# Shaping a minibinder against a Thoeris ThsB protein

The target is a Thoeris protein ThsB TIR-like domain-containing protein from Bacillales, or possibly one domain of it.

Target sequence: MGKKVFVSYKSEPEDTRYKNLLVAWSENDNGYFDIKFNDMSVGVSINSENANYIKSVIKNRIKESSVFLILVGKNTHNSDWCKWEIDKAVELGKKIVAVKINKSYTPPANLYGIGAEWAMSFTYDAIKKALDS

Starting binder, with 80 residues in three helices: SREEREEKRLYQAILLVLKRYYRQVRSLVESGDKENIKRGKKIYKEHVLSFRELVEGLKNENYKRVLNAQIKKIKELVSN

Backbone model:
């Protein structure tokens, strides 16, 4: 009966590494959070014909979650998919948690002014605090 | 201390992820299929090796030793 967390991230090696660390922590916590994520959009343009199906799947996964968490990696600010997922989570009224993989990384512009809770570093305590706030 | 707890949690998460990659890469290599073997090598190169940076940043020498041994085990799966 943990928090259902949808994790948005750009599918680059660094960001994937941190997504996998999050999954590992969720599994070690015996159900404190139940993590879902999307890797169906890898190699698919958000404007392509195939994107409509992927969008519907992602929207449903976000809808089923209680928290939308975005990992802010080096190039996340330029990810059309991540920006679309943020907008969808806001539309669905989800709690937004933003986790900076590196303090110096620029977040997507649409993460500002939406009441997000921030973890300014990738640590268990900072992320848990943001999730629990 | 808080720093020691955070380091231990990071160590435990890295270890779990590397053990999962070990099982995945082993399964791909043991299939004997050329495309699966290429996938296993790609996982090692792109994902497993990327953990070296985090591992070398740890202060606990025992954590580094255990994690580097795990990376070596995966390297051995993809070496011919």
């Amino acid at each position: 009966m943990g928090k259902k967390v949808f994790v948005s991230y750009k599918s680059e090696p660094e960001d994937t590494r941190y997504k996998n660390l999050l999954v590992a922590w969720s599994e070690n916590d015996n159900g404190y959070f139940d993590i879902k994520f999307n890797d169906m959009s890898v190699g698919v343009s958000i404007n392509s014909e195939n994107a409509n199906y992927i969008k519907s799947v992602i929207k449903n996964r976000i809808k089923e979650s209680s928290v939308f968490l975005i990992l802010v990696g080096k190039n996340t600010h330029n990810s059309d998919w991540c920006k679309w997922e943020i907008d969808k989570a806001v539309e669905l009224g989800k709690k937004i948690v933003a986790v900076k993989i590196n303090k110096s990384y620029t977040p997507p512009a649409n993460l500002y002014g939406i009441g997000a809770e921030w973890a300014m570093s990738f640590t268990y305590d900072a992320i848990k605090k943001a999730l629990d706030s | 201390s808080r720093e020691e707890r955070e380091e231990k949690r990071l160590y435990q998460a890295i270890l779990l992820v590397l053990k999962r990659y070990y099982r995945q890469v082993r399964s791909l290599v043991e299939s004997g299929d050329k495309e699966n073997i290429k996938r296993g090598k790609k996982i090692y190169k792109e994902h497993v090796l990327s953990f070296r940076e985090l591992v070398e940043g740890l202060k606990n020498e025992n954590y580094k030793r255990v994690l580097n041994a795990q990376i070596k085990k995966i390297k051995e799966l993809v070496s011919n």

The site is mostly helical, running along target P13, E14, T16, R17, Y18, N20, L21, V23, A24, W25, E27 and N28. Target Y124, D125 and the loop residue T123 complete it. Binder helix 1 meets the target's N20 to E27 stretch and T123 to D125 patch, while helix 2 lies over target R17.

All structures and outcomes here come from computation, not measurement. Each candidate is made from, and compared with, the best design so far, called the template. Edits always refer to the binder.

## 1. A13L, V17L, L54V

The A13L, V17L, L54V combination is predicted to be highly detrimental. In the template, binder A13 rests on target W25, V17 on target N20, and L54 on target R17 and Y18. The candidate has no reliable placement. Leucine may crowd the tryptophan, but any of the edits could be responsible.

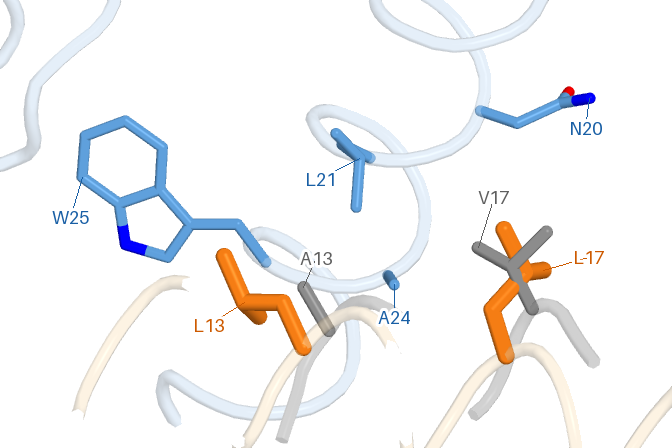
A13L and V17L near target N20, L21, A24 and W25, with old side chains gray, new ones orange and target residues blue. These views use one predicted model apiece and draw its polar contacts as dashes; the text goes by what most predictions agree on, which may be fewer bonds.

## 2. R2D, R5Y, A13I, S50T

In predicted binding, the R2D, R5Y, A13I, S50T candidate is severely impaired. Binder R2 and R5 originally graze target D125, and S50 has a backbone hydrogen bond with target R17. The new arrangement is uncertain. Lost positive charge near the aspartate, or a branched side chain against target W25, could explain the drop.

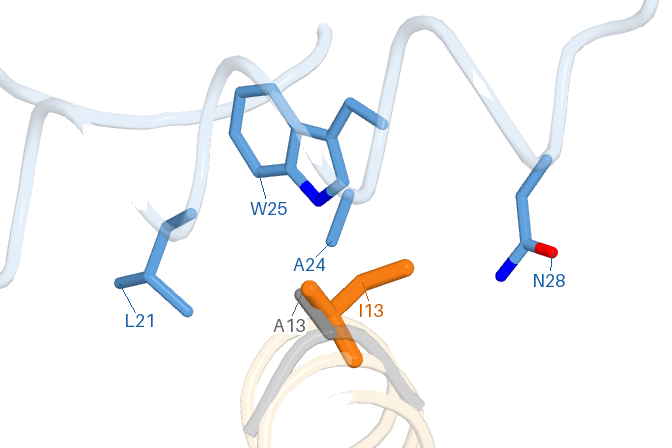
A13I beside target L21, A24, W25 and N28.

## 3. R2K, R20K, S50L

The predicted effect of R2K, R20K and S50L on binding is positive. Both lysines inherit the arginines' roles: K2 brushes target D125, and K20 forms a salt bridge with target E27. Binder L50 keeps the backbone hydrogen bond with target R17 and adds packing on target P13 and R17, while binder H47 also reaches that proline.

Leucine suits a proline ring and the nonpolar stem of arginine, making it a plausible but unproven source of the gain. This candidate becomes the template.

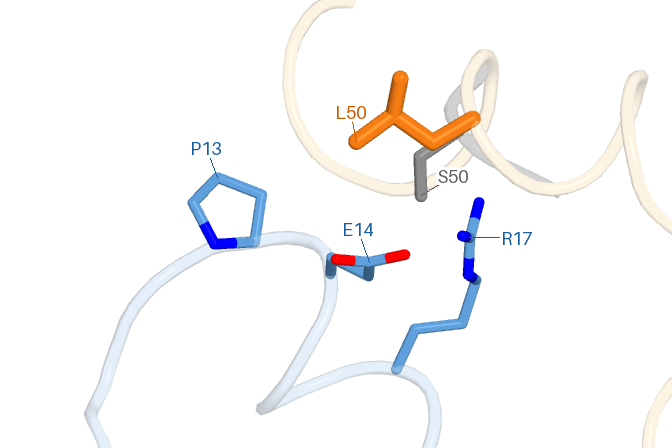
S50L beside target P13, E14 and R17.

## 4. E6F, R9Q, E53L, L54S

With E6F, R9Q, E53L and L54S, the prediction is a weaker binder. It also sits differently. Binder E6 packs along target T123 to D125 and hydrogen-bonds to the backbone there, which a phenyl ring cannot do; F6 lies instead on target R17, Y18 and L21. Position 9 moves from target W25 and Y124 to L21, and position 54 from target R17 to N20. Binder L53 gives up glutamate's salt bridge with target R17. Losing these polar anchors may permit the shift.

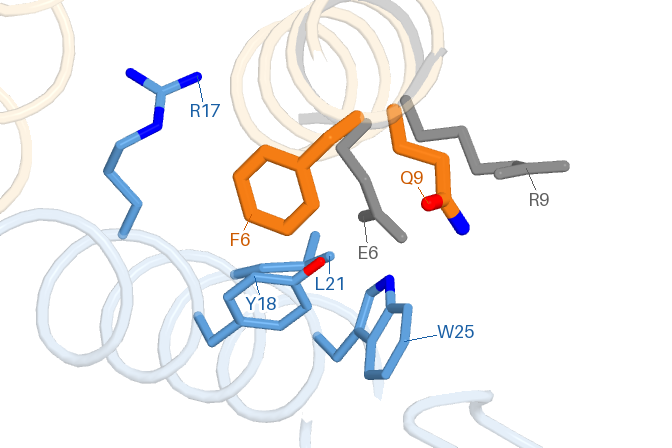
E6F and R9Q with target R17, Y18, L21 and W25, the old binder laid onto the new pose.

## 5. K2E, A13E, E46Q

The computed verdict on K2E, A13E and E46Q is strongly detrimental. No dependable complex emerges. Binder K2 and E46 only skim target D125 and P13, respectively, whereas A13 sits against target W25. Forcing a carboxylate into that nonpolar spot is a likely cost.

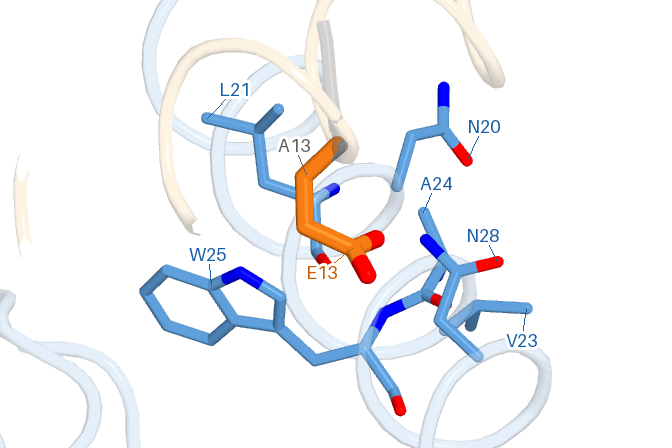
A13E laid onto the template's pose, near target L21, A24, W25 and N28.

## 6. E6Q, R9V, L10Y

Modelled binding is greatly impaired for E6Q, R9V and L10Y. In the template, binder E6 bonds to the backbone of target Y124 and D125, R9 packs against target Y124, and L10 lightly meets target L21 and W25. The candidate cannot be placed with confidence, so its contacts offer no explanation.

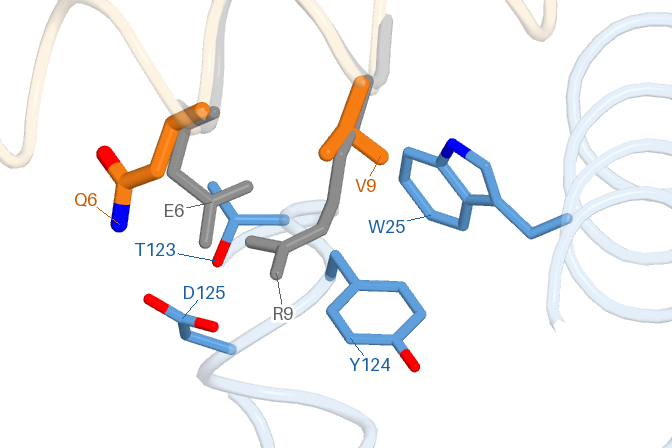
E6Q and R9V laid onto the template's pose, with target W25, T123, Y124 and D125.

## 7. L50I, F51L, L54Q

The expected effect of L50I, F51L and L54Q on binding is negative. Binder I50 adds packing on target E14 but loses the backbone hydrogen bond with target R17. Position 51 keeps target R17 and loses L21. Binder Q54 trades packing on that arginine for a hydrogen bond and leans on target Y18. Although binder Q12 gains a backbone hydrogen bond with target N28, thinner nonpolar cover from helix 2 may outweigh it.

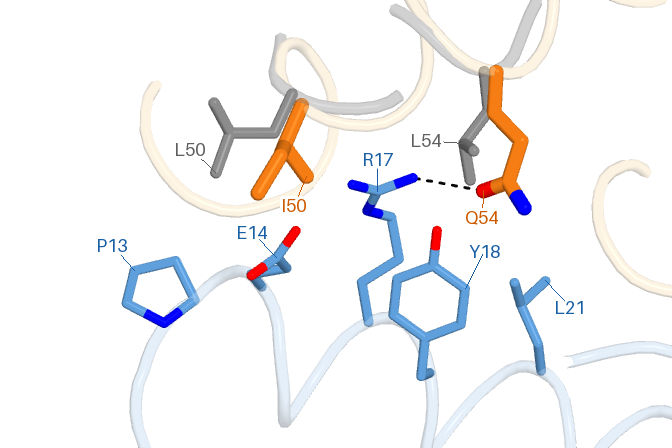
L50I and L54Q with target P13, E14, R17, Y18 and L21.

## 8. E6M, R9E, I14L, V17T

E6M, R9E, I14L and V17T yield a much poorer predicted binder. Its position on the target is unresolved. Methionine cannot reproduce glutamate's hydrogen bonding, and E9 adds negative charge near the target's D125 patch. Threonine also brings polarity where binder V17 meets target N20 and L21, and I14 only grazes that leucine to begin with. The individual costs cannot be separated.

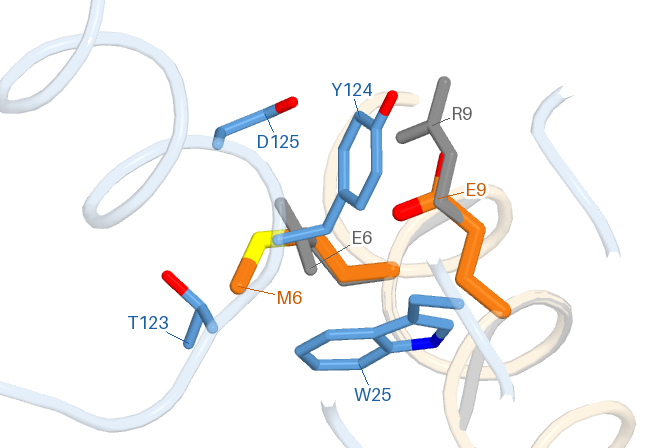
E6M and R9E laid onto the template's pose, with target W25, T123, Y124 and D125.

## 9. R9I, A13F, L16K

Together, R9I, A13F and L16K are computed to be very detrimental. The original residues lie against target Y124, W25 and A24, respectively, and the candidate finds no trustworthy fit. Phenylalanine may be too large for alanine's space, and lysine's charge seems ill matched to the methyl group of target A24.

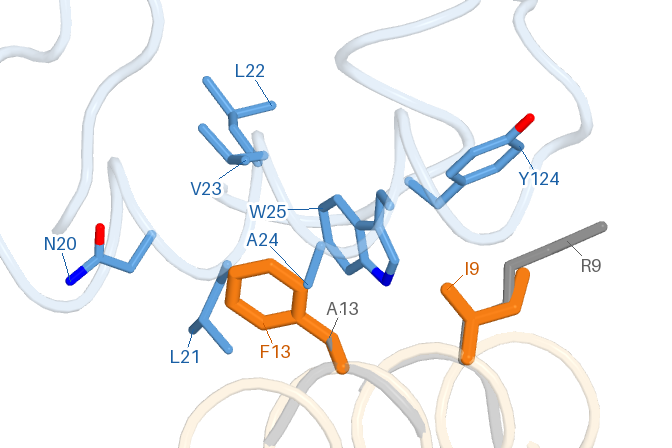
A13F and R9I laid onto the template's pose, near target L21, A24, W25 and Y124.

## 10. R9Y, H47Y, F51Y

In predicted binding, the R9Y, H47Y, F51Y candidate is greatly improved. Binder Y9 retains a backbone hydrogen bond with target W25 and now offers target Y124 an aromatic partner. Binder Y47 covers target P13 and T16, as histidine does. Binder Y51 stays on target R17 and exchanges packing on target L21 for a hydrogen bond to N20.

Elsewhere, binder R5 gains a salt bridge with target D125, and binder L10 settles on target L21 as binder V17 leaves it. Tyrosine's ring and hydroxyl plausibly suit this partly polar surface, though no edit is tested alone. All three enter the template.

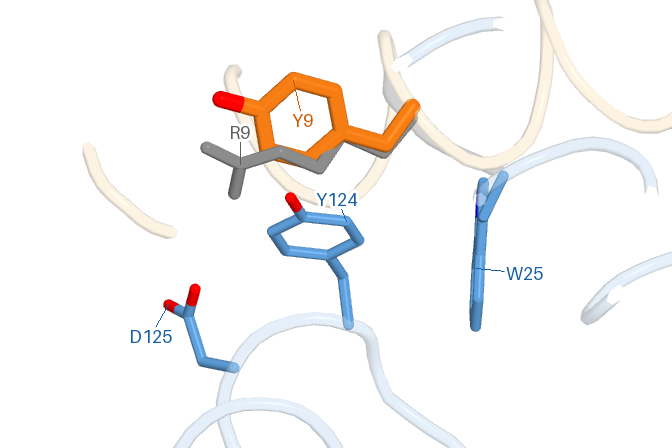
R9Y beside target W25, Y124 and D125.

## 11. L10Y, I14L, E53Y

The modelled effect of L10Y, I14L and E53Y on binding is strongly negative. Position 10 leaves target L21 for W25 and a hydrogen bond to the backbone of target F122, while binder L14 moves onto the leucine. Binder Y53 hardly reaches target R17, so the salt bridge disappears.

Binder L50 now packs against that arginine but loses their backbone hydrogen bond and its contact with target P13. Binder L54 slips from target R17 to Y18. The new contacts apparently fail to repay the disruption along helix 2.

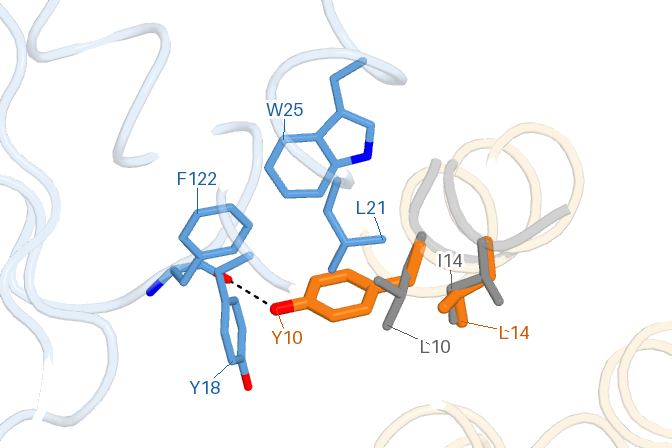
L10Y and I14L with target Y18, L21, W25 and F122.

## 12. N36D, Y44F, V55I, E56D

For N36D, Y44F, V55I and E56D, the prediction is an improved binder. None of these helix 2 positions holds a consistent contact with the target before or after, so the interface does not explain the gain. An effect on the binder's own fold is possible. All four edits are carried forward.

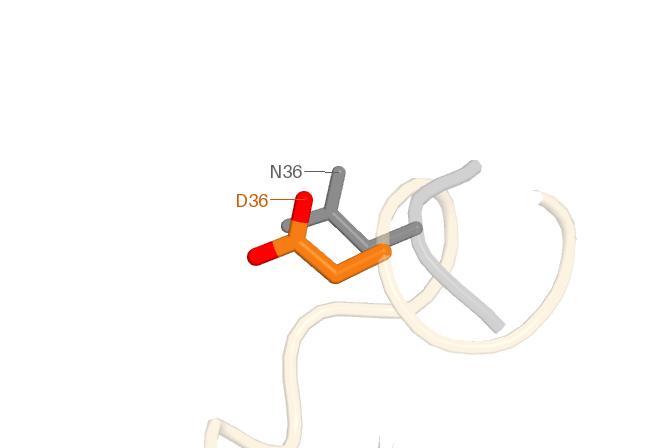
N36D, with no target residue close enough to draw.

## 13. K20E, E46Y, L54N

The K20E, E46Y, L54N combination is predicted to be detrimental. Binder E20 replaces the salt bridge to target E27 with neighbouring negative charges, a likely penalty. Position 46 remains at the fringe of target P13. Binder N54 swaps packing on target R17 for hydrogen bonds to R17 and Y18, while binder L50 trades its backbone hydrogen bond with the arginine for packing.

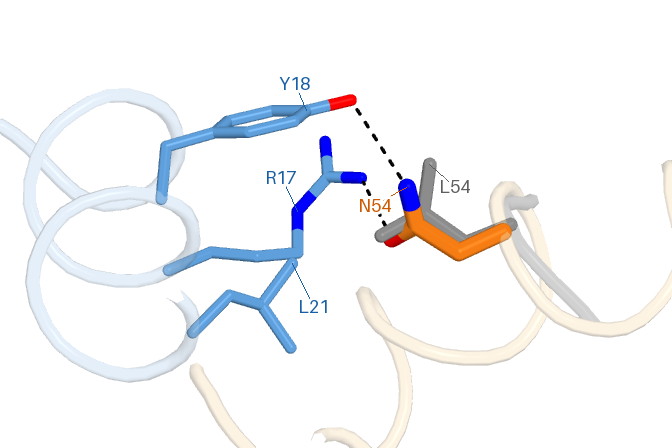
L54N beside target R17, Y18 and L21.

## 14. A13S, L16Y, K20N

Computed binding is impaired with A13S, L16Y and K20N. Binder S13 hydrogen-bonds to target W25, where alanine packs against both L21 and W25. Binder Y16 keeps leucine's contacts with target A24 and E27, but binder N20 loses the salt bridge, and binder Y9 loses its backbone hydrogen bond with target W25. Serine seems small enough to fit, though its polarity or the missing charge pair may be costly.

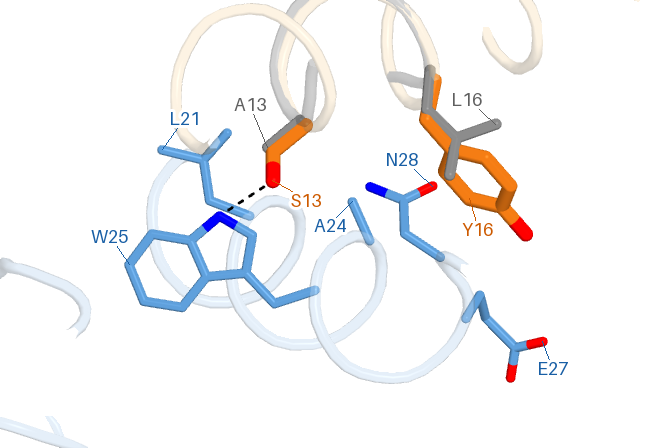
A13S and L16Y with target L21, A24, W25, E27 and N28.

## 15. R52E, A69G, S79A

The predicted effect of R52E, A69G and S79A on binding is roughly neutral. Position 52 in helix 2 and positions 69 and 79 in helix 3 make no lasting target contact in either form, consistent with so little change. The template stays as it is.

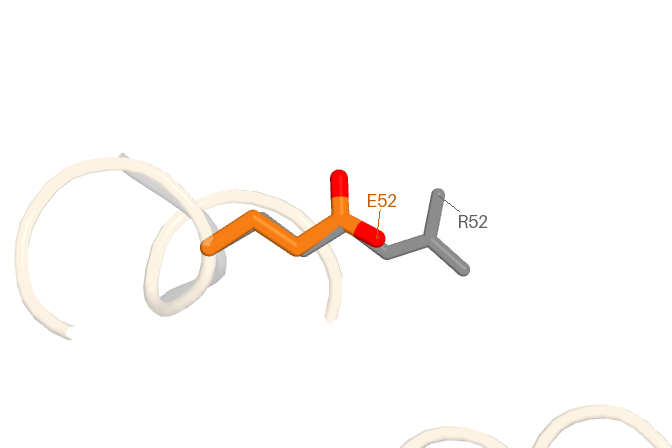
R52E, with no target residue near enough to show.

## 16. A13V, L50F, L54E

A13V, L50F and L54E give a far weaker binder in the prediction. In the template, binder A13 nestles against target L21 and W25, L50 against target P13, and L54 against target R17. The candidate has no convincing bound arrangement. Even valine may be too bulky at position 13, although the helix 2 edits could also be responsible.

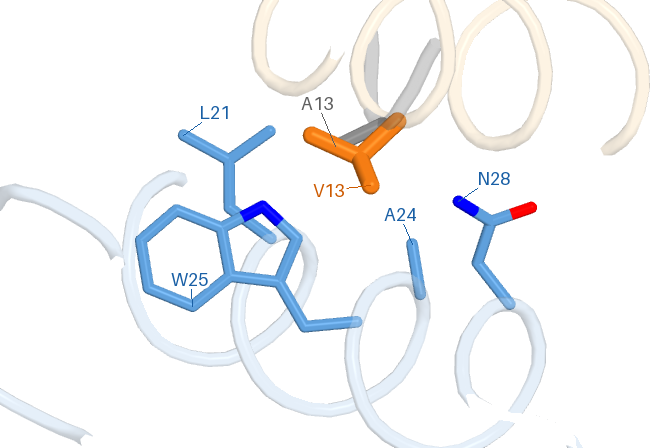
A13V beside target L21, A24, W25 and N28.

## The resulting design and the target's preferences

The best design is candidate 12, which carries R2K, R9Y, R20K, N36D, Y44F, H47Y, S50L, F51Y, V55I and E56D. It is predicted to bind far better than the start, with a confidently modelled interface.

Final sequence: SKEEREEKYLYQAILLVLKKYYRQVRSLVESGDKEDIKRGKKIFKEYVLLYRELIDGLKNENYKRVLNAQIKKIKELVSN

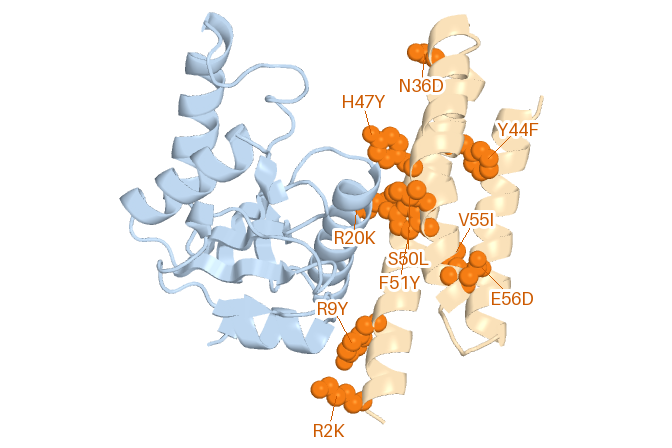
The final complex, with the target pale blue, the binder pale orange and side chains that differ from the start as orange spheres.

On binder helix 1, the predictions favor alanine at position 13 against target L21 and W25, surrounded by nonpolar L10, L16 and V17. They favor glutamate at 6 for the backbone of target Y124 and D125, despite the nearby like charge, and tyrosine at 9 against target Y124. Positive residues at 5 and 20 pair with target D125 and E27, and binder Y21 hydrogen-bonds to target N20.

On helix 2, they favor tyrosine at 47 and leucine at 50 over target P13. Target R17 is enclosed by tyrosine at 51, which also bonds to target N20, glutamate at 53 and leucine at 54.

Because the edits come in groups, each preference is an inference. With that caution, the predictions argue against anything larger or more polar than alanine at binder position 13, against replacing binder E6 or L54, and against breaking the salt bridges to target R17 and E27.